User: What are the two starting sequences, and where do they meet?

Model: The target is a bleomycin resistance protein from Micrococcaceae, possibly one domain of it.
Target sequence: MPKIPVWHKFEPPCRHWLSPPAPGYARHMVNTVKFAQIAPVFPVVDLERSISHYEALGFEVAKYDGDEDYAYAKLGAVRIHLWQAPGIDPETNFSAAFIEVDDADARALQWKAVSDNAEIRCPTGMPVDTEYGLREGAHVDPDGNLMRFAHKLT
Starting binder sequence: MPLSERELDRLRVLAEERYLDQVQRMARESGLGSSSPPVQEMIYRLALRLSPDFPGSEFADVVAALREIVDE

Predicted structure:
């Protein structure tokens, strides 16, 4: 399947054609329907600030080419959407994403360097071992959006 | 460095100014205390917000202290 060059549009990136249905068409269609991606949609007070922040974290970020203040961020398999919501309070924004990574310590070091140099508070916590079998770090962006990132304990 | 008794008292006050009561309620209702994944998420948010107020301690120390407070 060719890569979808649609980072500048708010459309699904996958254009898979489902197999034609066999007898029992509705059931056959359901059996071939697959999810492609998921992207949390994070509210942000200032989209340009957030674009810079997510670029500093290593995301490639593309703005929506329309009237709405909206952007699409990607880093490897991770997808995040950003929409400008100037009335949010970062202290009560409970938006979150959980991200499986291959190395939570390495990711945390990269993101903590961003946090430590940032002018607006966006802390990164170095990973801890959890009782549910993960080694898990966390990052909160300037708008209160939480990204938990973890790898399985060996 | 683990938090001192004075730092633990201060951490509790700062956490109570945010949503520690909600986190403690969640922990009691779950039956798993700080071992509950939703409670752990809230503990991370508190620790991330409050760790700068405790520069002699690492994030893990603040998380451990908040877990102790939540499990009281």
């Amino acid at each position: 399947m060719p890569k979808i060059p649609v980072w500048h549009k708010f459309e699904p990136p996958c254009r898979h054609w489902l197999s034609p249905p066999a007898p029992g068409y509705a059931r056959h269609m359901v059996n071939t329907v697959k999810f492609a991606q998921i992207a949390p949609v994070f509210p942000v007070v200032d989209l340009e600030r957030s674009i810079s922040h997510y670029e500093a974290l290593g995301f490639e970020v593309a703005k929506y080419d329309g009237d709405e203040d909206y952007a699409y961020a990607k880093l490897g398999a991770v997808r995040i959407h950003l929409w400008q919501a100037p009335g949010i309070d970062p202290e009560t924004n409970f938006s979150a994403a959980f991200i499986e990574v291959d190395d939570a310590d390495a990711r945390a070091l990269q993101w903590k360097a961003v946090s430590d140099n940032a002018e607006i508070r966006c802390p990164t916590g170095m990973p801890v071992d959890t009782e549910y079998g993960l080694r898990e770090g966390a990052h909160v962006d300037p708008d209160g959006n939480l990204m938990r990132f973890a790898h399985k304990l060996t | 460095m683990p938090l001192s008794e004075r730092e633990l008292d201060r951490l509790r006050v700062l956490a109570e100014e945010r949503y520690l009561d909600q986190v403690q309620r969640m922990a009691r209702e779950s039956g798993l205390g700080s071992s509950s994944p939703p409670v752990q998420e809230m503990i991370y948010r508190l620790a991330l917000r409050l760790s700068p107020d405790f520069p002699g301690s690492e994030f893990a120390d603040v998380v451990a202290a908040l877990r102790e407070i939540v499990d009281e």
The binder is a small bundle of three helices. It covers a target surface made of strands and loops, where greasy residues such as Phe94, Val128, Val140 and Leu146 lie among charged ones such as Glu91, Arg121, Glu131, Glu136 and Arg148. The binder's second helix supplies most of the contacts. Structures and effects here are all computed: each effect rests on how a structure prediction model scores the interface, and nothing is measured.

User: Let's start in the second helix. What happens with aspartate in place of the binder's Tyr44?

Model: This variant is predicted to bind more weakly than the starting design, which stays the current lead. Tyr44 lies against the target's Val128, Glu136 and Arg148. The model cannot place Asp44 with confidence, so no replacement contacts can be read. A likely reason is that aspartate is small and charged, and cannot cover the surface that the aromatic ring covers.

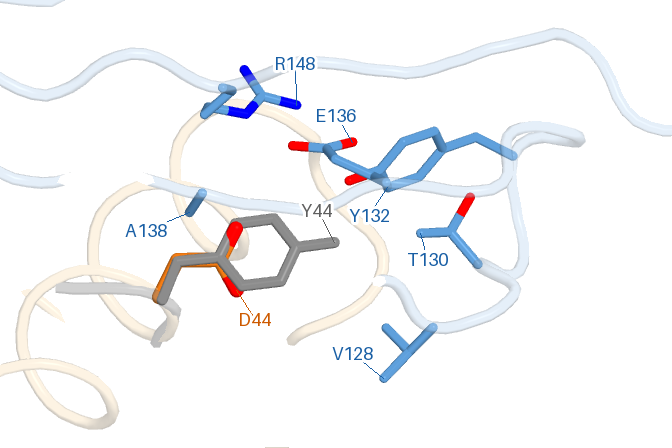
Aspartate in place of the binder's Tyr44, with the old side chain in gray, the new one in orange and target residues including Val128, Glu136 and Arg148 in blue. In every panel, a dashed line is a polar contact in that particular model; the text counts only contacts that most of the models share.

User: The next variant carries two mutations in the first helix: isoleucine in place of Leu8 and glycine in place of Arg18. How does it compare?

Model: It is predicted to bind much more tightly, so both mutations are carried forward in a new lead. Leu8 has no steady contact with the target, and neither does Ile8. Arg18 forms a salt bridge with the target's Glu91 but also sits near the target's Arg121, which has the same charge. Gly18 gives up the salt bridge and the awkward neighbor together, and relief from that like charge may help. Elsewhere, the binder's Phe59 now reaches the target's Val128, while Arg49 loses hydrogen bonds to Pro90 and Arg121. The mutations are made together, so neither can be credited alone.

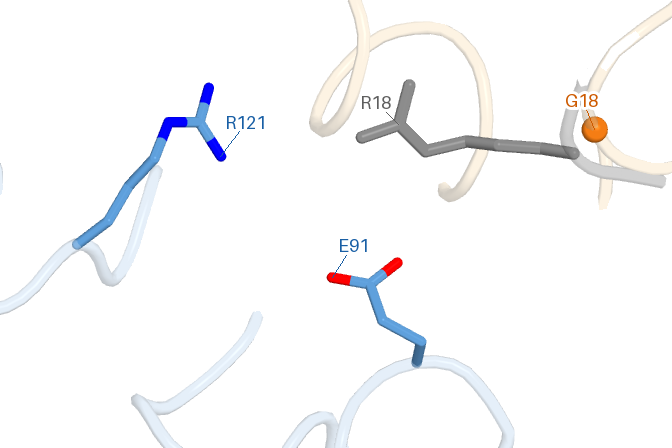
Glycine in place of the binder's Arg18, shown with the target's Glu91 and Arg121.

User: Now a loop position. What does alanine in place of the binder's Ser57 do?

Model: Predicted binding is weaker, so Ser57 stays. Neither serine nor alanine touches the target steadily at this position. The one recorded change is at a distance: the binder's Pro37 no longer rests on the target's Tyr132. That fits a weaker interface, but the contacts don't show how a change at position 57 would cause it.

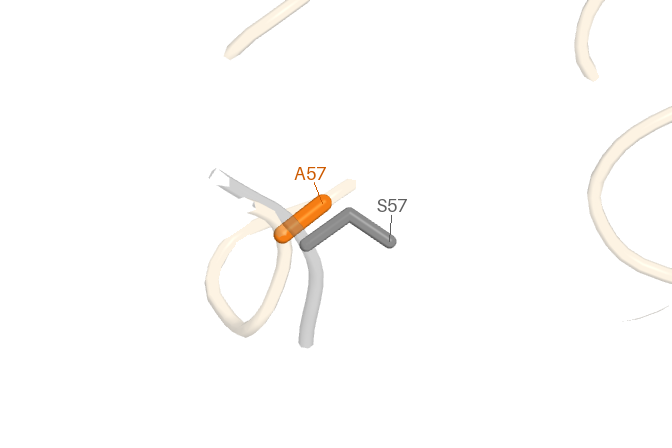
Alanine in place of the binder's Ser57, with no target residue close enough to be drawn.

User: What about two charged residues at once, lysine in place of Glu41 and leucine in place of Arg67?

Model: The pair is predicted to bind much more weakly than the current lead, and neither mutation is kept. Glu41 lies along the target's Leu146 and Arg148 and forms a salt bridge with that arginine. Arg67, in the third helix, forms one with the target's Glu131. Neither new side chain is placed confidently. The likely problem is charge: lysine would face an arginine, and leucine has nothing to offer a glutamate. Which mutation costs more cannot be told from this variant.

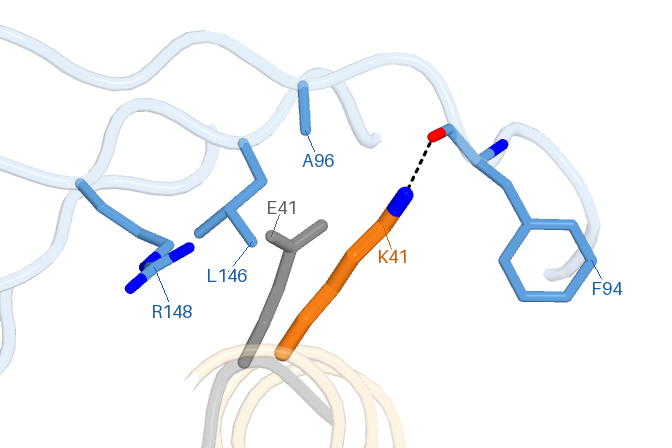
Lysine in place of the binder's Glu41, shown with the target's Phe94, Ala96, Leu146 and Arg148.

User: Next is glutamine in place of the binder's Arg45. It is still polar, so how does it do?

Model: Much weaker binding is predicted, and Arg45 remains. Its side chain does two jobs, hydrogen bonding to the backbone of the target's Asn93, Phe94, Ser95 and Gly144 while lying against the side chains of Phe94 and Leu146. Gln45 has no confident position. Glutamine is polar but shorter and uncharged, so it probably cannot do both jobs.

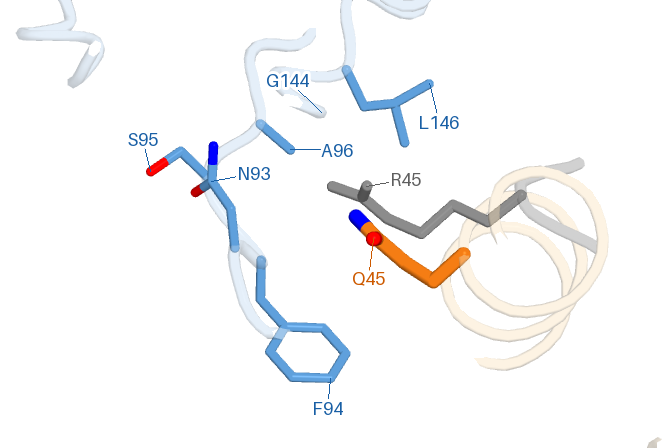
Glutamine in place of the binder's Arg45, shown with the target's Asn93, Phe94, Ser95, Gly144 and Leu146.

User: Back to position 44, this time with isoleucine in place of Tyr44 and, in the same variant, lysine in place of Arg67. What is the effect?

Model: This double variant is also predicted to bind much more weakly, and the current lead is unchanged. In that lead, Tyr44 covers the target's Val128, Glu136, Ala138 and Arg148 and also hydrogen bonds to Glu136. Isoleucine is greasy but has no hydroxyl group and no ring, which may be why it is a poor substitute. Lys67 keeps the positive charge of Arg67, yet neither new side chain is placed confidently. The two effects cannot be separated here.

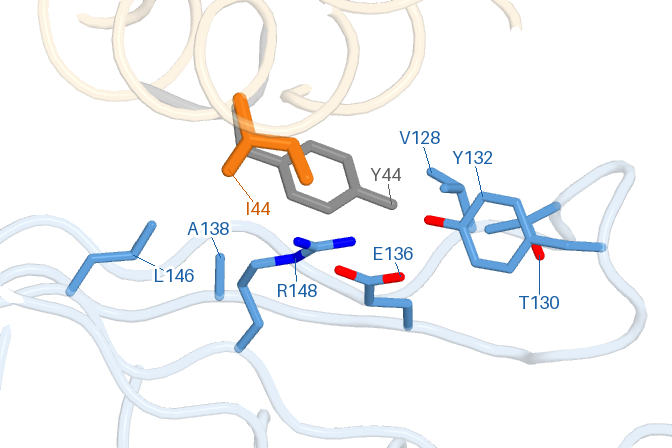
Isoleucine in place of the binder's Tyr44, shown with target residues including Val128, Glu136, Ala138 and Arg148.

User: And asparagine in place of Asp53, near the end of the second helix?

Model: Predicted binding is tighter, and Asn53 becomes part of the current lead. Neither aspartate nor asparagine has a steady contact with the target. What changes is the binder's Arg67, which trades its salt bridge with the target's Glu131 for a hydrogen bond to the backbone of the target's Asp129. That swap does not clearly account for a gain, so the reason stays open.

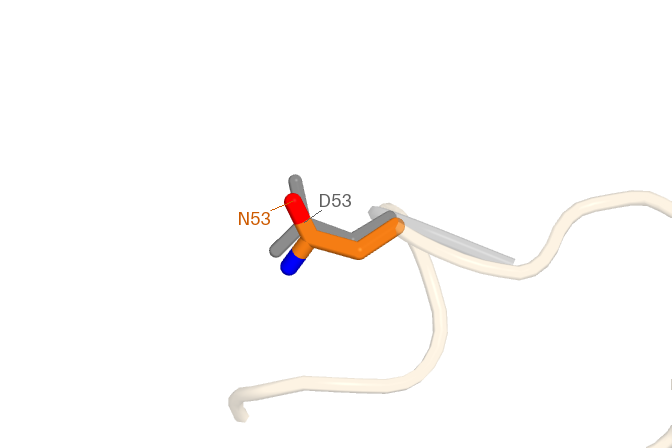
Asparagine in place of the binder's Asp53, with no target residue close enough to be drawn.

User: Suppose histidine goes in place of Tyr44, together with glycine in place of Ala60. Does a different ring work?

Model: Not according to the prediction, which is for much weaker binding, so Tyr44 and Ala60 both stay. Histidine has a ring, but a smaller and more polar one than tyrosine's, and the model finds no confident place for it against Val128, Glu136, Ala138 and Arg148 of the target. Ala60 makes only slight contact with the target's Val128, and Gly60 is not placed confidently either. Loss of the tyrosine is the more obvious suspect, though this variant does not isolate it.

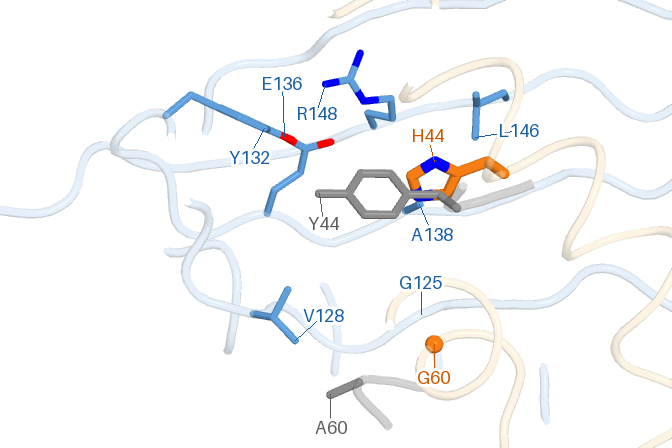
Histidine in place of the binder's Tyr44 and glycine in place of its Ala60, shown with target residues including Val128, Glu136 and Arg148.

User: How about proline in place of the binder's Glu41?

Model: The current lead survives this one too, as the variant is predicted to bind much more weakly. Glu41 offers a negative charge to the target's Arg148 and lies beside Leu146. Proline has no charge to offer, and it usually disturbs a helix when placed inside one. Either fault could explain the result, and Pro41 itself has no confident position.

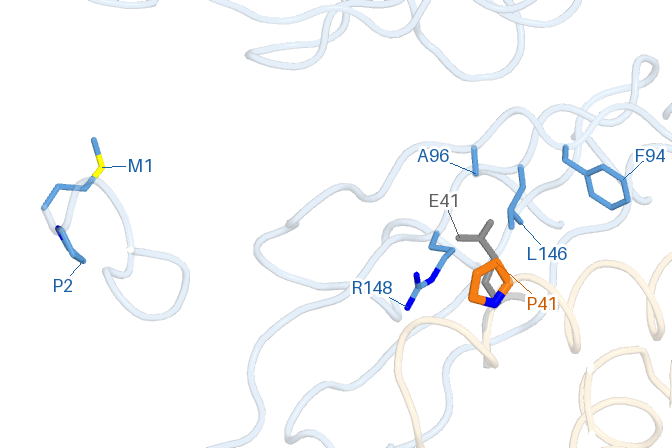
Proline in place of the binder's Glu41, shown with target residues including Leu146 and Arg148.

User: Position 45 again, with histidine in place of the arginine?

Model: Predicted binding is much weaker, and Arg45 is kept. Histidine can hydrogen bond, but it is shorter than arginine and often uncharged. It probably cannot stretch across the target's Phe94 and Leu146 and still satisfy the backbone from Asn93 to Ser95 and at Gly144. The model gives it no confident placement.

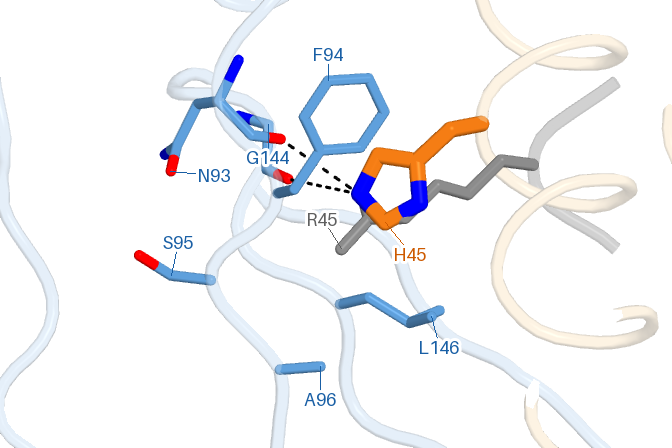
Histidine in place of the binder's Arg45, shown with the target's Asn93, Phe94, Ser95, Gly144 and Leu146.

User: What does methionine in place of the binder's Gln40 do?

Model: It is predicted to bind more tightly, and Met40 joins the current lead. Both the old and the new side chain lie against the target's Tyr132. Methionine is the greasier of the two, so it probably suits the aromatic ring better. The binder's Arg67 also returns to its salt bridge with the target's Glu131, giving up the hydrogen bond to the backbone of Asp129, and that may contribute.

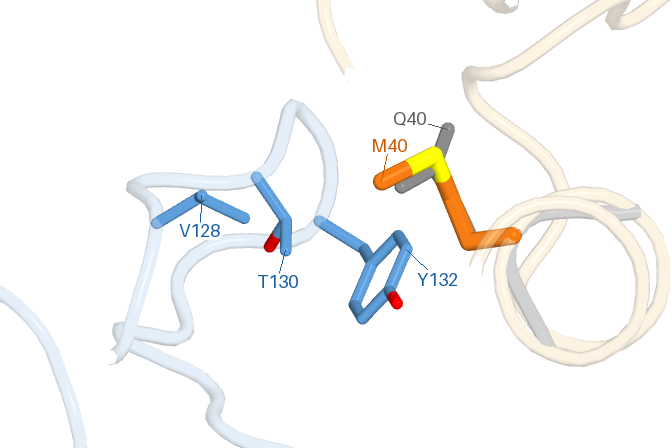
Methionine in place of the binder's Gln40, shown with the target's Val128, Thr130 and Tyr132.

User: Would methionine also serve in place of Arg45, with aspartate in place of Ala60 in the same variant?

Model: Here the prediction is for much weaker binding, and neither mutation is carried forward. Methionine is long and could in principle cover Phe94 and Leu146 of the target, but it cannot replace arginine's hydrogen bonds to the target's backbone. Asp60 puts a charge where alanine lightly meets the target's Val128. Neither new side chain is confidently placed, and the blame cannot be divided between them.

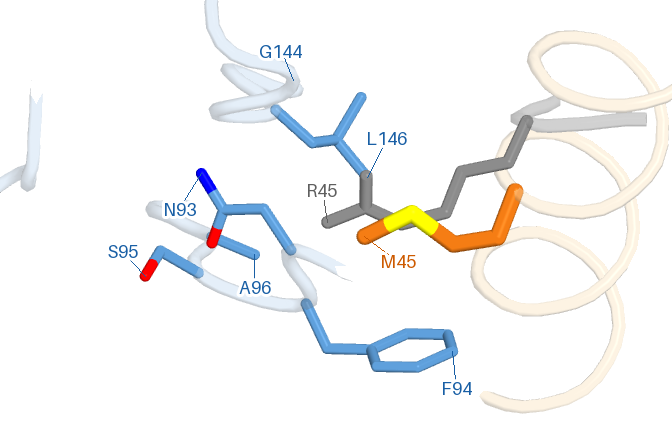
Methionine in place of the binder's Arg45, shown with the target's Asn93, Phe94, Ser95, Gly144 and Leu146.

User: In the third helix, what about methionine in place of Phe59?

Model: Much weaker binding is predicted, so Phe59 stays in the current lead. It rests on the target's Gly125, Met126 and Val128. Methionine is greasy too, but it lacks the broad, flat ring, which may be what this patch needs. The model has no confident position for Met59.

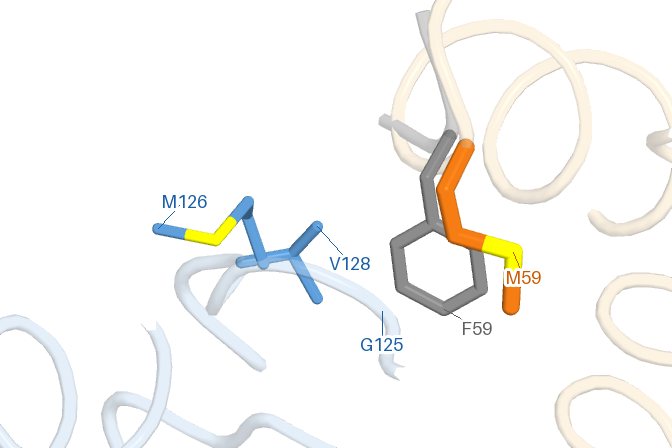
Methionine in place of the binder's Phe59, shown with the target's Gly125, Met126 and Val128.

User: Could an aromatic residue work at position 45, say phenylalanine in place of the arginine?

Model: This variant is again predicted to bind much more weakly than the current lead. It is informative because Phe45 does have a readable position, against the target's Phe94, Val140 and Leu146. The greasy contact is therefore kept and even extended to Val140, but the hydrogen bonds to the target's backbone are gone. The binder's Leu48 also loses touch with the target's Thr124. Packing alone, it seems, does not make up for the lost polar contacts.

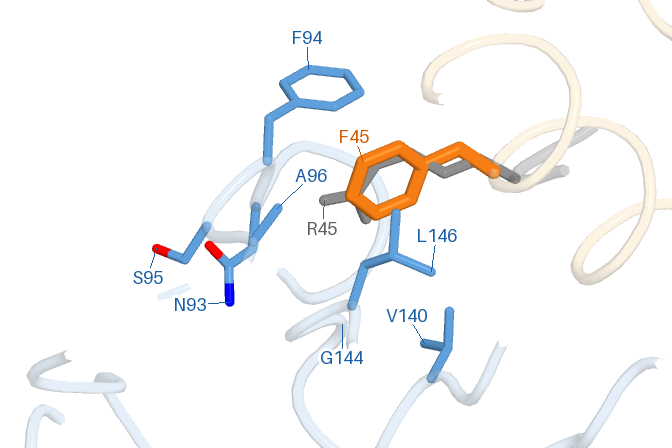
Phenylalanine in place of the binder's Arg45, shown with target residues including Phe94, Val140, Gly144 and Leu146.

User: And valine in place of Tyr44, with nothing else changed?

Model: Valine is predicted to make binding much weaker, and the tyrosine stays. This is a single mutation, so the loss belongs to position 44. Valine is greasy but small, with no ring to cover the target's Val128, Ala138 and Arg148 and no hydroxyl group for a hydrogen bond to Glu136. Its position is not confident.

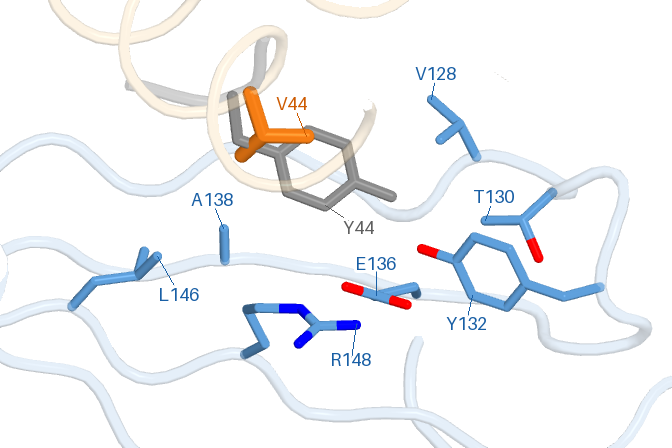
Valine in place of the binder's Tyr44, shown with target residues including Val128, Glu136, Ala138 and Arg148.

User: What if asparagine goes in place of Arg45?

Model: The current lead holds, since much weaker binding is predicted. Asn45 only grazes the target's Val140 and Leu146, and arginine's hydrogen bonds to the target's backbone disappear. Asparagine is polar but probably too short for this place. Nearby, the binder's Leu48 loses the target's Thr124, and Phe59 loses Met126.

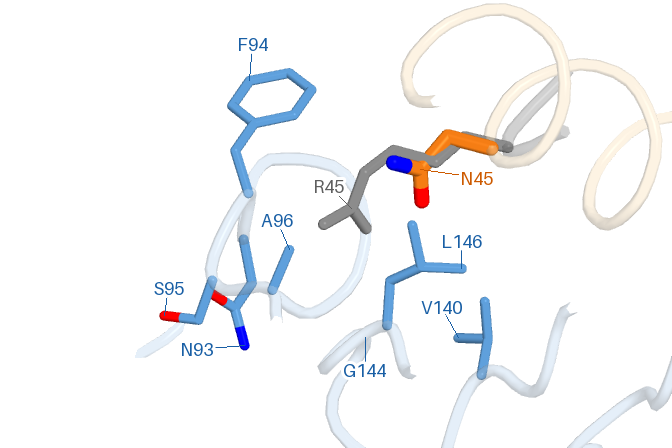
Asparagine in place of the binder's Arg45, shown with target residues including Phe94, Val140, Gly144 and Leu146.

User: Which design is best overall, then?

Model: It is the lead that carries Ile8, Gly18, Met40 and Asn53, and it is predicted to bind much more tightly than the starting design.
Final binder sequence: MPLSEREIDRLRVLAEEGYLDQVQRMARESGLGSSSPPVMEMIYRLALRLSPNFPGSEFADVVAALREIVDE
Its predicted interface is confident, though whether it binds in reality is unknown.

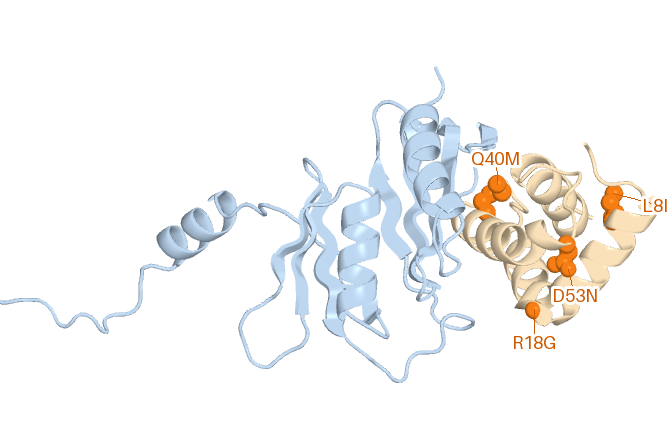
The whole final complex, with the target in pale blue, the binder in pale orange and the side chains that differ from the start as orange spheres.

User: What does this target want from a binder?

Model: The predictions favor a second helix that combines greasy cover with well-placed charge. Position 45 needs arginine, which both hydrogen bonds to the target's backbone around Phe94 and at Gly144 and lies against Phe94 and Leu146. Shorter polar residues fail there, and so does phenylalanine, which only packs. Position 44 needs tyrosine, for its ring over Val128, Ala138 and Arg148 and its hydrogen bond to Glu136. Aspartate and valine each weaken predicted binding on their own, and isoleucine and histidine do no better in paired variants.

Position 41 favors glutamate facing the target's Arg148. Proline there is costly, and lysine looks unsuitable, though it is tested only alongside a change at Arg67. Position 40 favors a greasy side chain such as methionine against Tyr132, and position 59 favors phenylalanine over methionine against Gly125, Met126 and Val128. Leu48, on Pro123, Thr124, Ala138 and Val140, and Arg49, paired with Glu91, also hold the final interface, but neither is tested by mutation.

Some lessons stay tentative. Avoiding a positive charge near the target's Arg121 seems wise, but glycine at 18 comes together with isoleucine at 8. Arg67 and Ala60 are changed only in company, so their own worth is unsettled. Positions 53 and 57 affect the prediction without touching the target, a reminder that residues outside the interface can matter for reasons the contacts don't reveal.